The target is a phBC6A51 family helix-turn-helix protein from Geobacillus: MMAKRGRPRQPLDERHRYAIMMLVWGMRTKEALAEELGISRMALWKWEQREDFREAYEKEYREMVRTLQRAQKGSRKRA

The starting binder is a 121-residue nanobody (VHH): EVQLLESGGGLVQPGGSLRLSCAASGFTGSNYAMYWVRQAPGKGPEWVSTINYENGRKYYADSVKGRFTISRDNSKNTLYLQMNSLRAEDTAVYYCAKLSLSSLPDYEIYRGQGTLVTVSS

A model of the two together, with the target as the first chain:
């Protein structure tokens, strides 16, 4: 996208990052998360459609998995 | 039907102790890695402790190491978290969770409804 006005698109903010972490760790249903954030279910769904949101979610999901896998395998896997 | 029921939360003074329980049903807890994750008010989730299903090894976040002990009672299919030397920053809802053995990226987390621990003078 050529910057016609030089203004960047809105990056992910703290509400997006909170939602990502809550979803990654399964801390809320989507209904409960939207209510907690004061947004609609449709708004949360629109966040999930953003490519940057999905990329951040995937990154945090992989980090969570690595944390749990290290705790499971660290003592017996020395290769 | 997988279910996890946390209990044992409550109000405790700094320096106090509390033991959390997590009764598991619908699966054999000793066949899965199980862990505790907590969420303090206004913060995101924080991993606390994991017990390895294969060898029973116990792992802790640095913030709780030396103060918290994870354990399980296989005869009761129950996971425990013994919390000693509690601090105000330990105030959180504590969730017991099970990690699916599915391959990535099909990792699934099952968690209970949580139990509130409040550490306040």
């Amino acid at each position: 996208m050529m910057a016609k006005r030089g203004r960047p698109r809105q990056p992910l903010d703290e509400r997006h990052r909170y939602a990502i972490m809550m979803l990654v760790w399964g801390m809320r249903t989507k209904e409960a998360l939207a209510e907690e954030l004061g947004i609609s279910r449709m708004a949360l769904w629109k966040w999930e459609q953003r490519e940057d949101f999905r990329e951040a979610y995937e990154k945090e999901y992989r980090e969570m998995v690595r944390t749990l896998q290290r705790a499971q395998k660290g003592s017996r896997k020395r290769a | 039907e997988v279910q996890l029921l946390e209990s044992g939360g409550g109000l405790v003074q700094p320096g106090g102790s509390l033991r959390l329980s997590c009764a598991a049903s619908g699966f054999t807890g000793s066949n899965y890695a199980m862990y505790w994750v907590r969420q303090a008010p206004g913060k995101g989730p924080e991993w606390v402790s994991t017990i390895n299903y294969e060898n029973g090894r116990k792992y802790y976040a640095d913030s709780v190491k030396g103060r918290f002990t994870i354990s399980r009672d296989n005869s009761k299919n129950t996971l425990y978290l013994q919390m000693n030397s509690l601090r105000a920053e330990d105030t959180a809802v504590y969730y017991c969770a099970k990690l699916s053995l599915s391959s990535l990226p099909d990792y699934e987390i099952y968690r209970g409804q949580g139990t509130l621990v409040t550490v306040s003078s």

The site comprises two mainly helical stretches of the target, Y18 to R28 and M64 to Q72, along with E36, R78 and A79. It mixes methionines and aromatic rings with polar and charged side chains. Numbering is sequential along each chain and follows no antibody scheme. All structures and effects on binding are computed predictions, not measurements.

The first mutant carries T50V in CDR2. The starting design cannot be placed on the target with confidence, so T50 has no assignable contacts. Predicted binding after the swap is reduced. Valine replaces a hydroxyl with a methyl group, but the placement stays uncertain and no contact explains the decline.

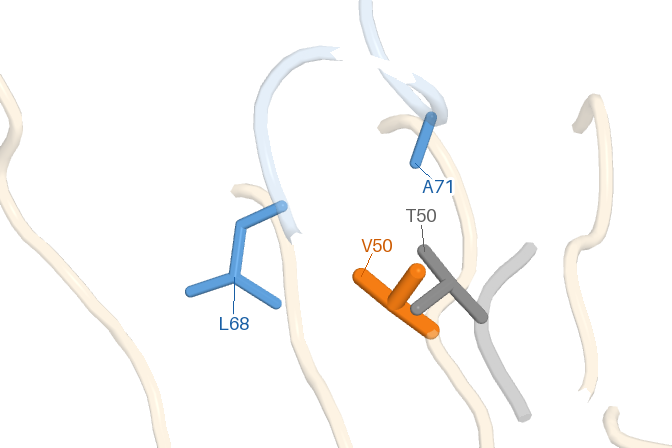
T50V is shown near target L68 and A71, with the old side chain gray, the new one orange and target residues blue. Dashes in these pictures mark polar contacts in a single prediction; the description keeps to bonds found in a majority of the models.

N55R puts a long, positively charged side chain in place of a CDR2 asparagine with no known partner. With this swap, the modelled complex seems more loosely bound. No reliable binding mode emerges to suggest why.

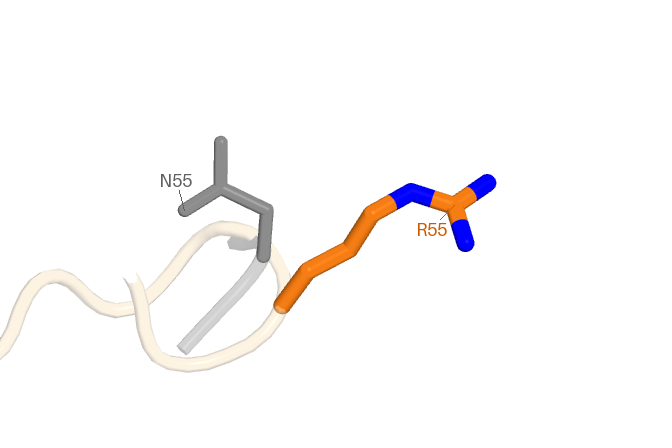
N55R is shown with the old binder laid onto the new pose and no target residue nearby.

The next mutant combines N55G and R57N in CDR2 with Y107P in CDR3, all at positions without defined contacts. Predicted affinity for the target is reduced. The swaps remove a charge and probably alter the flexibility of both loops, but their effects cannot be separated.

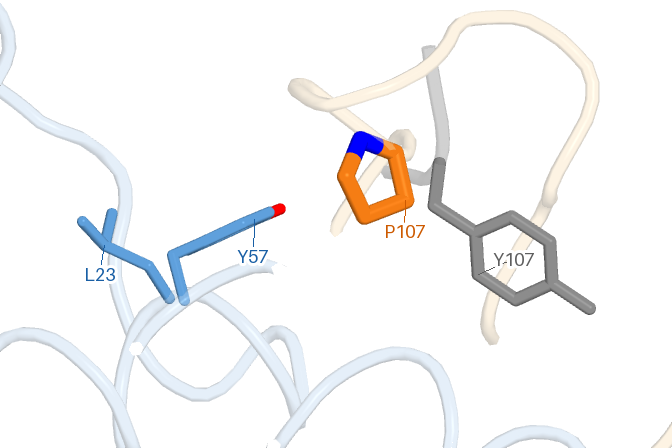
Y107P is shown with target L23 and Y57, the old binder overlaid on the new pose.

N55S exchanges the same asparagine for a smaller polar residue. When it is applied, contact with the target is expected to weaken. The orientation of the binder remains unresolved, as does the cause.

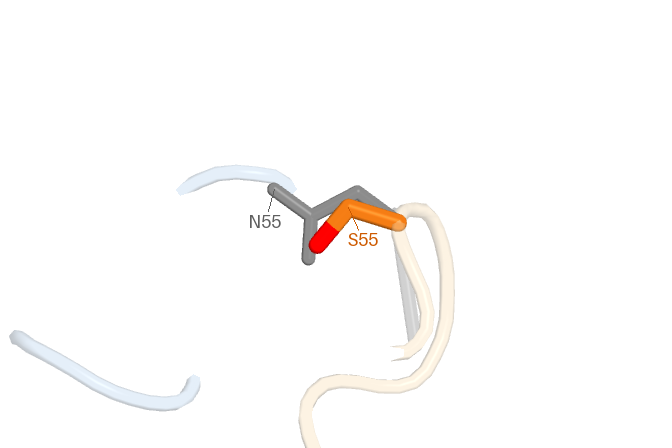
N55S is shown in an overlay of old and new binders, with no target residue in range.

N55Q lengthens the CDR2 amide, while P105L and I109K replace a proline and a hydrophobic residue in CDR3. None of the old residues has an established partner. In predicted binding, the mutant is inferior to the current lead, still the starting design, and it yields no dependable contacts to interpret.

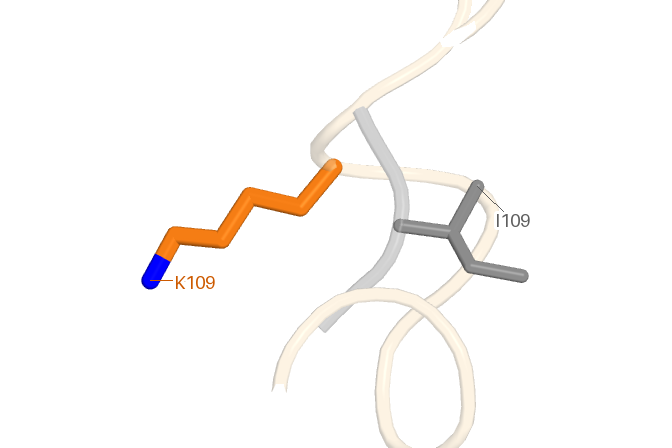
I109K is shown with the old binder superimposed and no target residue close enough to draw.

Y35Q in CDR1 and N55E and Y59H in CDR2 replace two tyrosines and add an acid, again where contacts are undefined. The binder bearing them is predicted to engage the target less tightly than the current lead does. Its placement is uncertain too. No replacement of N55 has helped, although only arginine and serine are tested alone.

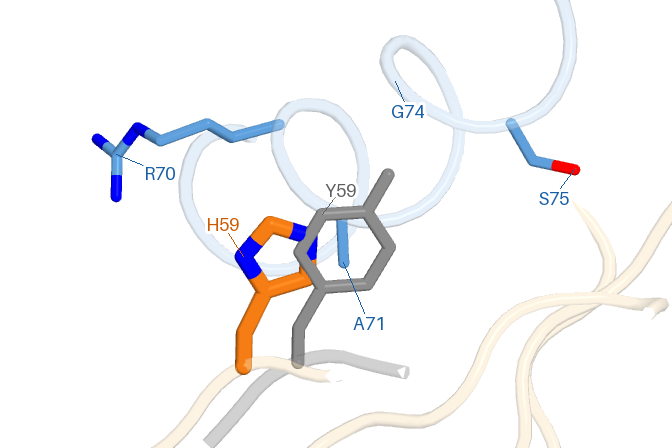
Y59H is shown with target R70, A71, G74 and S75.

Y35M, Y59W and L104N change the same two tyrosines and a CDR3 leucine, none with a known contact. Computed binding after these swaps is reduced. There is no trustworthy complex from which to infer a reason, and the starting design is kept.

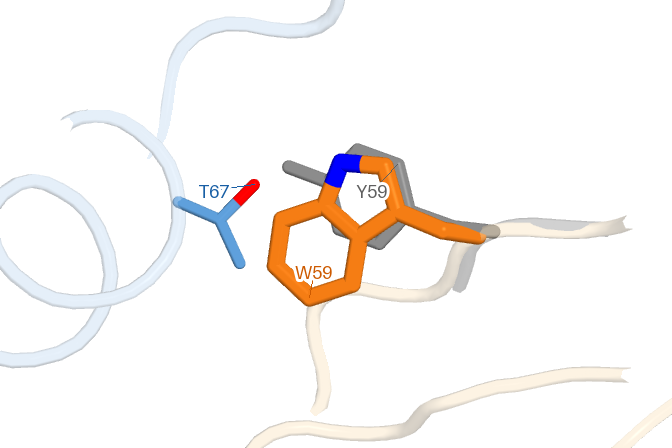
Y59W is shown near target T67, with the old binder laid onto the new pose.

A33L in CDR1 and N52Y in CDR2 enlarge two side chains, while L104G removes one from CDR3. The old residues have no assignable partners. With these swaps, the modelled complex seems far more tightly bound, and all three are carried forward in a new lead.

The binder now adopts a defined pose. Its L33 rests against target L68 and Q69, while Y52 lies on Q69 and hydrogen bonds to that residue's backbone. G104 makes no consistent contact. The larger side chains plausibly supply a surface that fits this helix, though the glycine could also contribute by reshaping CDR3.

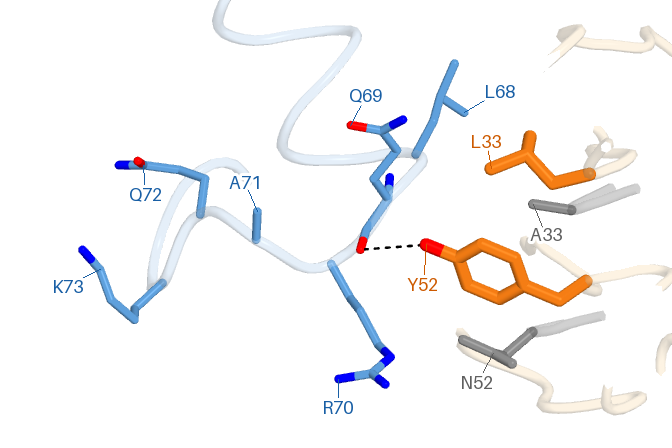
N52Y and A33L are shown with the target stretch from L68 to K73.

The following mutant carries Y35G, T50V and Y59P. In the current lead, Y35 sits against target W25 and L68, T50 grazes L68, and Y59 leans on R70. Predicted affinity is greatly reduced. The defined pose disappears, perhaps because glycine removes a ring spanning both target stretches, or because proline distorts the strand at the end of CDR2.

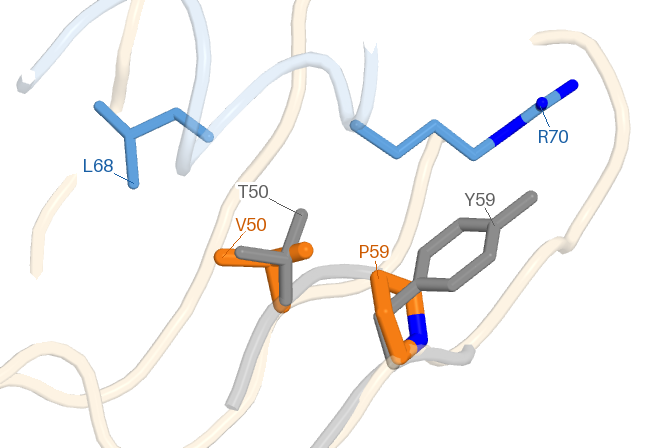
Y59P and T50V are laid onto the earlier pose beside target L68 and R70.

S103P changes a CDR3 serine that has no lasting contact with the target. When it is applied, predicted binding strengthens greatly, and the mutant becomes the current lead. P103 has no lasting contact either, so direct packing does not explain the gain. Proline restricts the backbone and, next to G104, may hold the loop in a shape that suits binding.

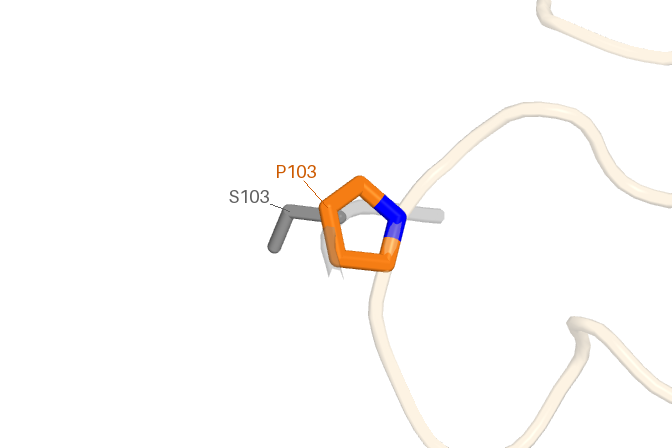
S103P is shown with no target residue close enough to draw.

L33A and Y52N restore two starting residues, and D106T removes a CDR3 charge. L33 touches target L68 and Q69, Y52 touches and hydrogen bonds to Q69, and D106 has no regular partner. In predicted binding, the mutant is far inferior to the current lead. It can no longer be placed reliably despite retaining P103 and G104. This suggests that the L33 and Y52 pair matters, although D106T may share responsibility.

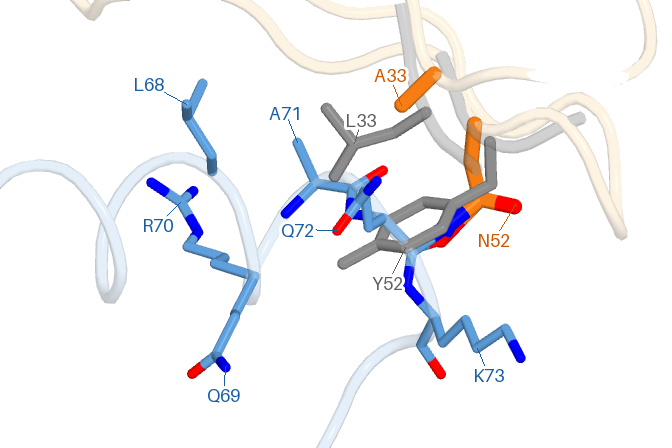
Y52N and L33A are shown with target residues L68 to K73.

Y107G strips the ring from a CDR3 residue that makes no persistent target contact. The binder bearing it is predicted to engage the target about as tightly as the current lead does, and the swap is not kept. G107 forms a backbone hydrogen bond to target Y61. The ring appears dispensable, and added flexibility may offset any benefit from the new bond.

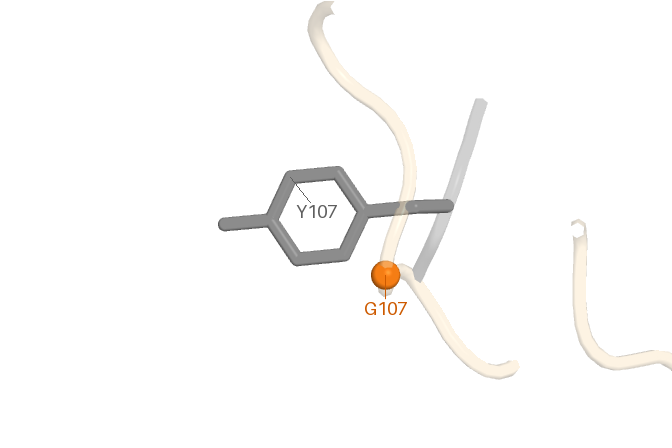
Y107G is shown in close-up without target residues.

Y59W enlarges a CDR2 aromatic residue that, in the lead carrying P103, no longer touches the target consistently. Predicted binding after the swap is reduced. W59 hydrogen bonds to the backbone of target T67 and L68 and lies against L68, Q69 and R70, while binder R111 gains a bond to the backbone of target M27. However, binder Y52 loses its bond to the Q69 backbone. The added contacts may come at the expense of a more valuable one.

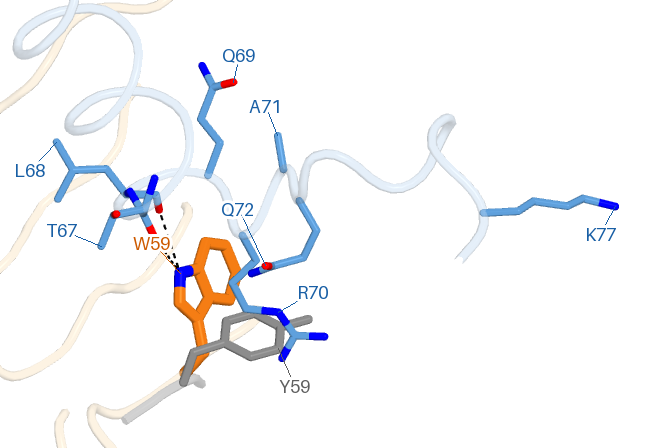
Y59W is shown with target T67 to Q72 and K77.

Y59L replaces the same unengaged tyrosine with a smaller, aliphatic residue. With it, the modelled complex seems more loosely bound. L59 reaches target Q69 and binder W47 gains contact with target L68. Meanwhile, binder L33 parts from Q69, I109 parts from target M64, and the Y52 hydrogen bond is lost again. Because a larger and a smaller replacement both cost this bond, Y59 may help maintain the geometry around Y52.

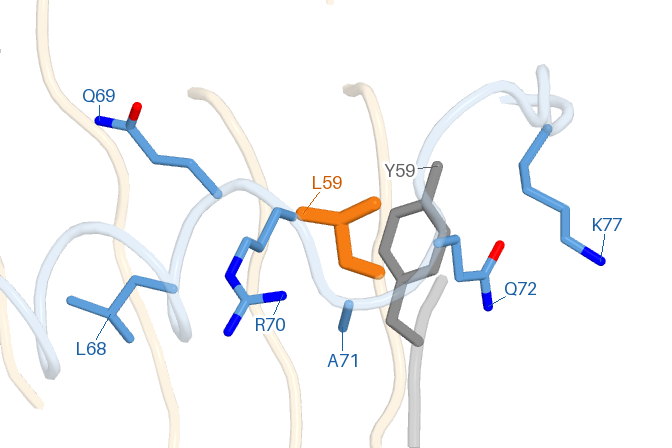
Y59L is shown with target L68 to Q72 and K77.

L33N, Y52R and P105Y come together in the next mutant. L33 and Y52 cover target L68 and Q69 between them, whereas P105 in CDR3 has no stable contact. Predicted affinity is sharply reduced.

The pose shifts, with N33 only brushing target Q72, R52 touching and hydrogen bonding to Q72, and Y105 finding no steady partner. Binder I109 gains contact with target W25, but Y35 and W47 lose theirs, and V37 leaves target M27. The more polar pair may draw the binder off its hydrophobic seat, though a change in CDR3 shape could also be involved.

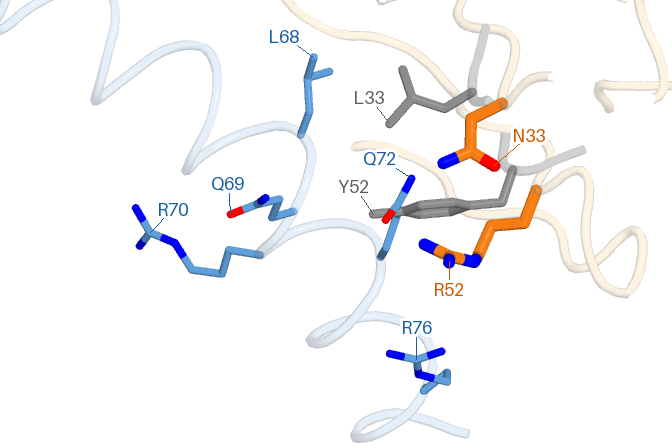
Y52R and L33N are shown with target L68, Q69, R70, Q72 and R76.

Y52P alone replaces the tyrosine that rests on target Q69 and bonds to its backbone. When it is applied, contact with the target is expected to weaken greatly. No dependable pose remains. Proline has neither the reach nor the hydroxyl of tyrosine, and it may also bend CDR2 out of shape.

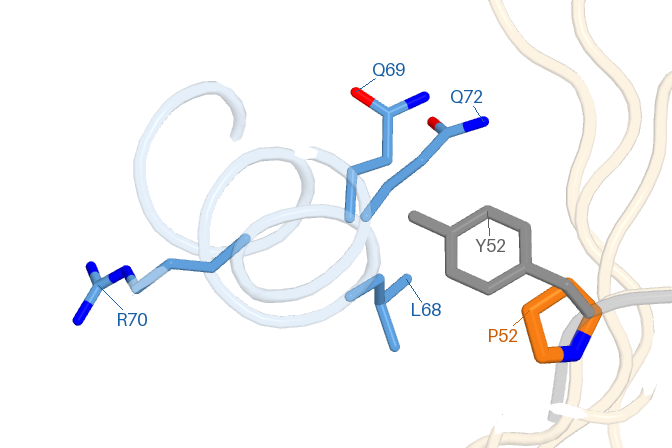
Y52P is laid onto the earlier pose with target L68, Q69, R70 and Q72.

Y35V, T50S and Y59V each shrink a side chain. Y35 contacts target W25 and L68, T50 just reaches L68, and Y59 has no regular partner. In predicted binding, these swaps make the binder far inferior to the current lead. Its placement becomes uncertain, possibly because valine at position 35 cannot fill the space of the ring, although the three effects are not separated.

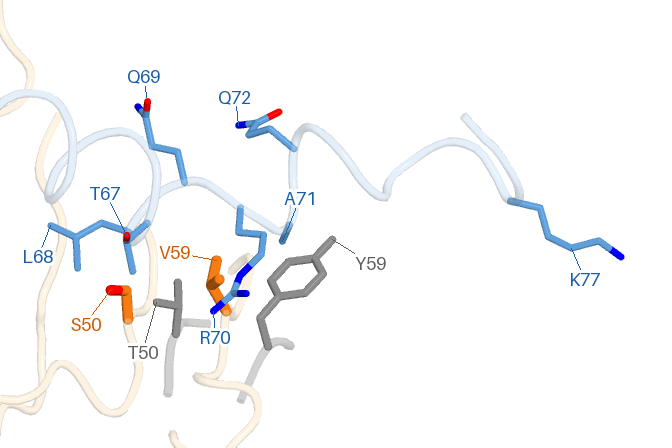
Y59V and T50S are shown with target T67 to Q72 and K77.

Y35L changes only the tyrosine lying against target W25 and L68, keeping the position hydrophobic. The binder bearing it is predicted to engage the target far less tightly than the current lead does. It has no well-defined pose. Hydrophobicity alone seems insufficient here, and the length or flat ring of tyrosine is probably needed to meet both target residues.

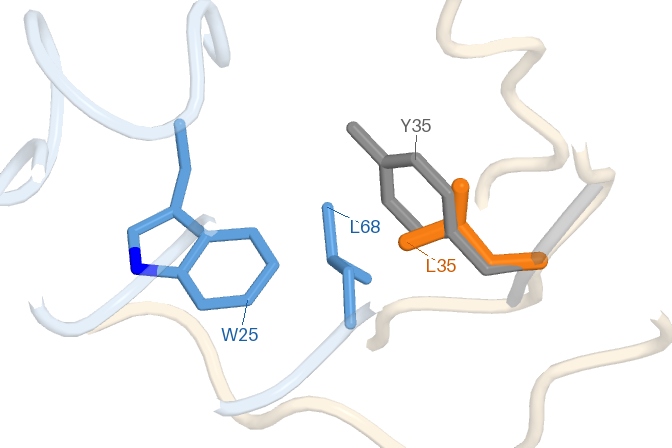
Y35L is laid onto the earlier pose beside target W25 and L68.

The best design overall carries A33L, N52Y, S103P and L104G: EVQLLESGGGLVQPGGSLRLSCAASGFTGSNYLMYWVRQAPGKGPEWVSTIYYENGRKYYADSVKGRFTISRDNSKNTLYLQMNSLRAEDTAVYYCAKLSLSPGPDYEIYRGQGTLVTVSS

It is predicted to bind far better than the starting design, with moderate confidence in the modelled interface.

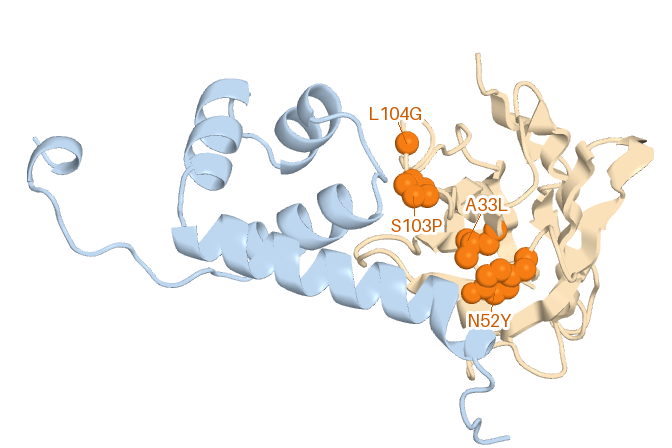
The final complex is shown with the target pale blue, the binder pale orange and the side chains changed from the start as orange spheres.

The predictions favor a binder that covers target W25, L68 and Q69 with hydrophobic and aromatic side chains. Tyrosine at binder position 35 spans W25 and L68, leucine at 33 meets L68 and Q69, and tyrosine at 52 adds both packing and a backbone hydrogen bond at Q69. In CDR3, L101 and I109 contact target Q69 and M64, respectively. Proline at 103 is favored without steady contact, presumably through loop shape, while the separate value of G104 is untested.

The framework supplies much of the remaining modelled interface, although no swap probes it. Binder V37, P45, W47 and Y95 form a largely nonpolar face against target M21, M22, W25, M27 and T67. Binder Q39 hydrogen bonds to target Y18 and R28, and R111 to the backbone of target G26.

The predictions favor keeping tyrosine at 59 and disfavor smaller, nonaromatic residues at 35, proline at 52, and combinations that put small or strongly polar residues at 33 and 52. They also argue against gaining contacts at the cost of the hydrogen bond between binder Y52 and target Q69.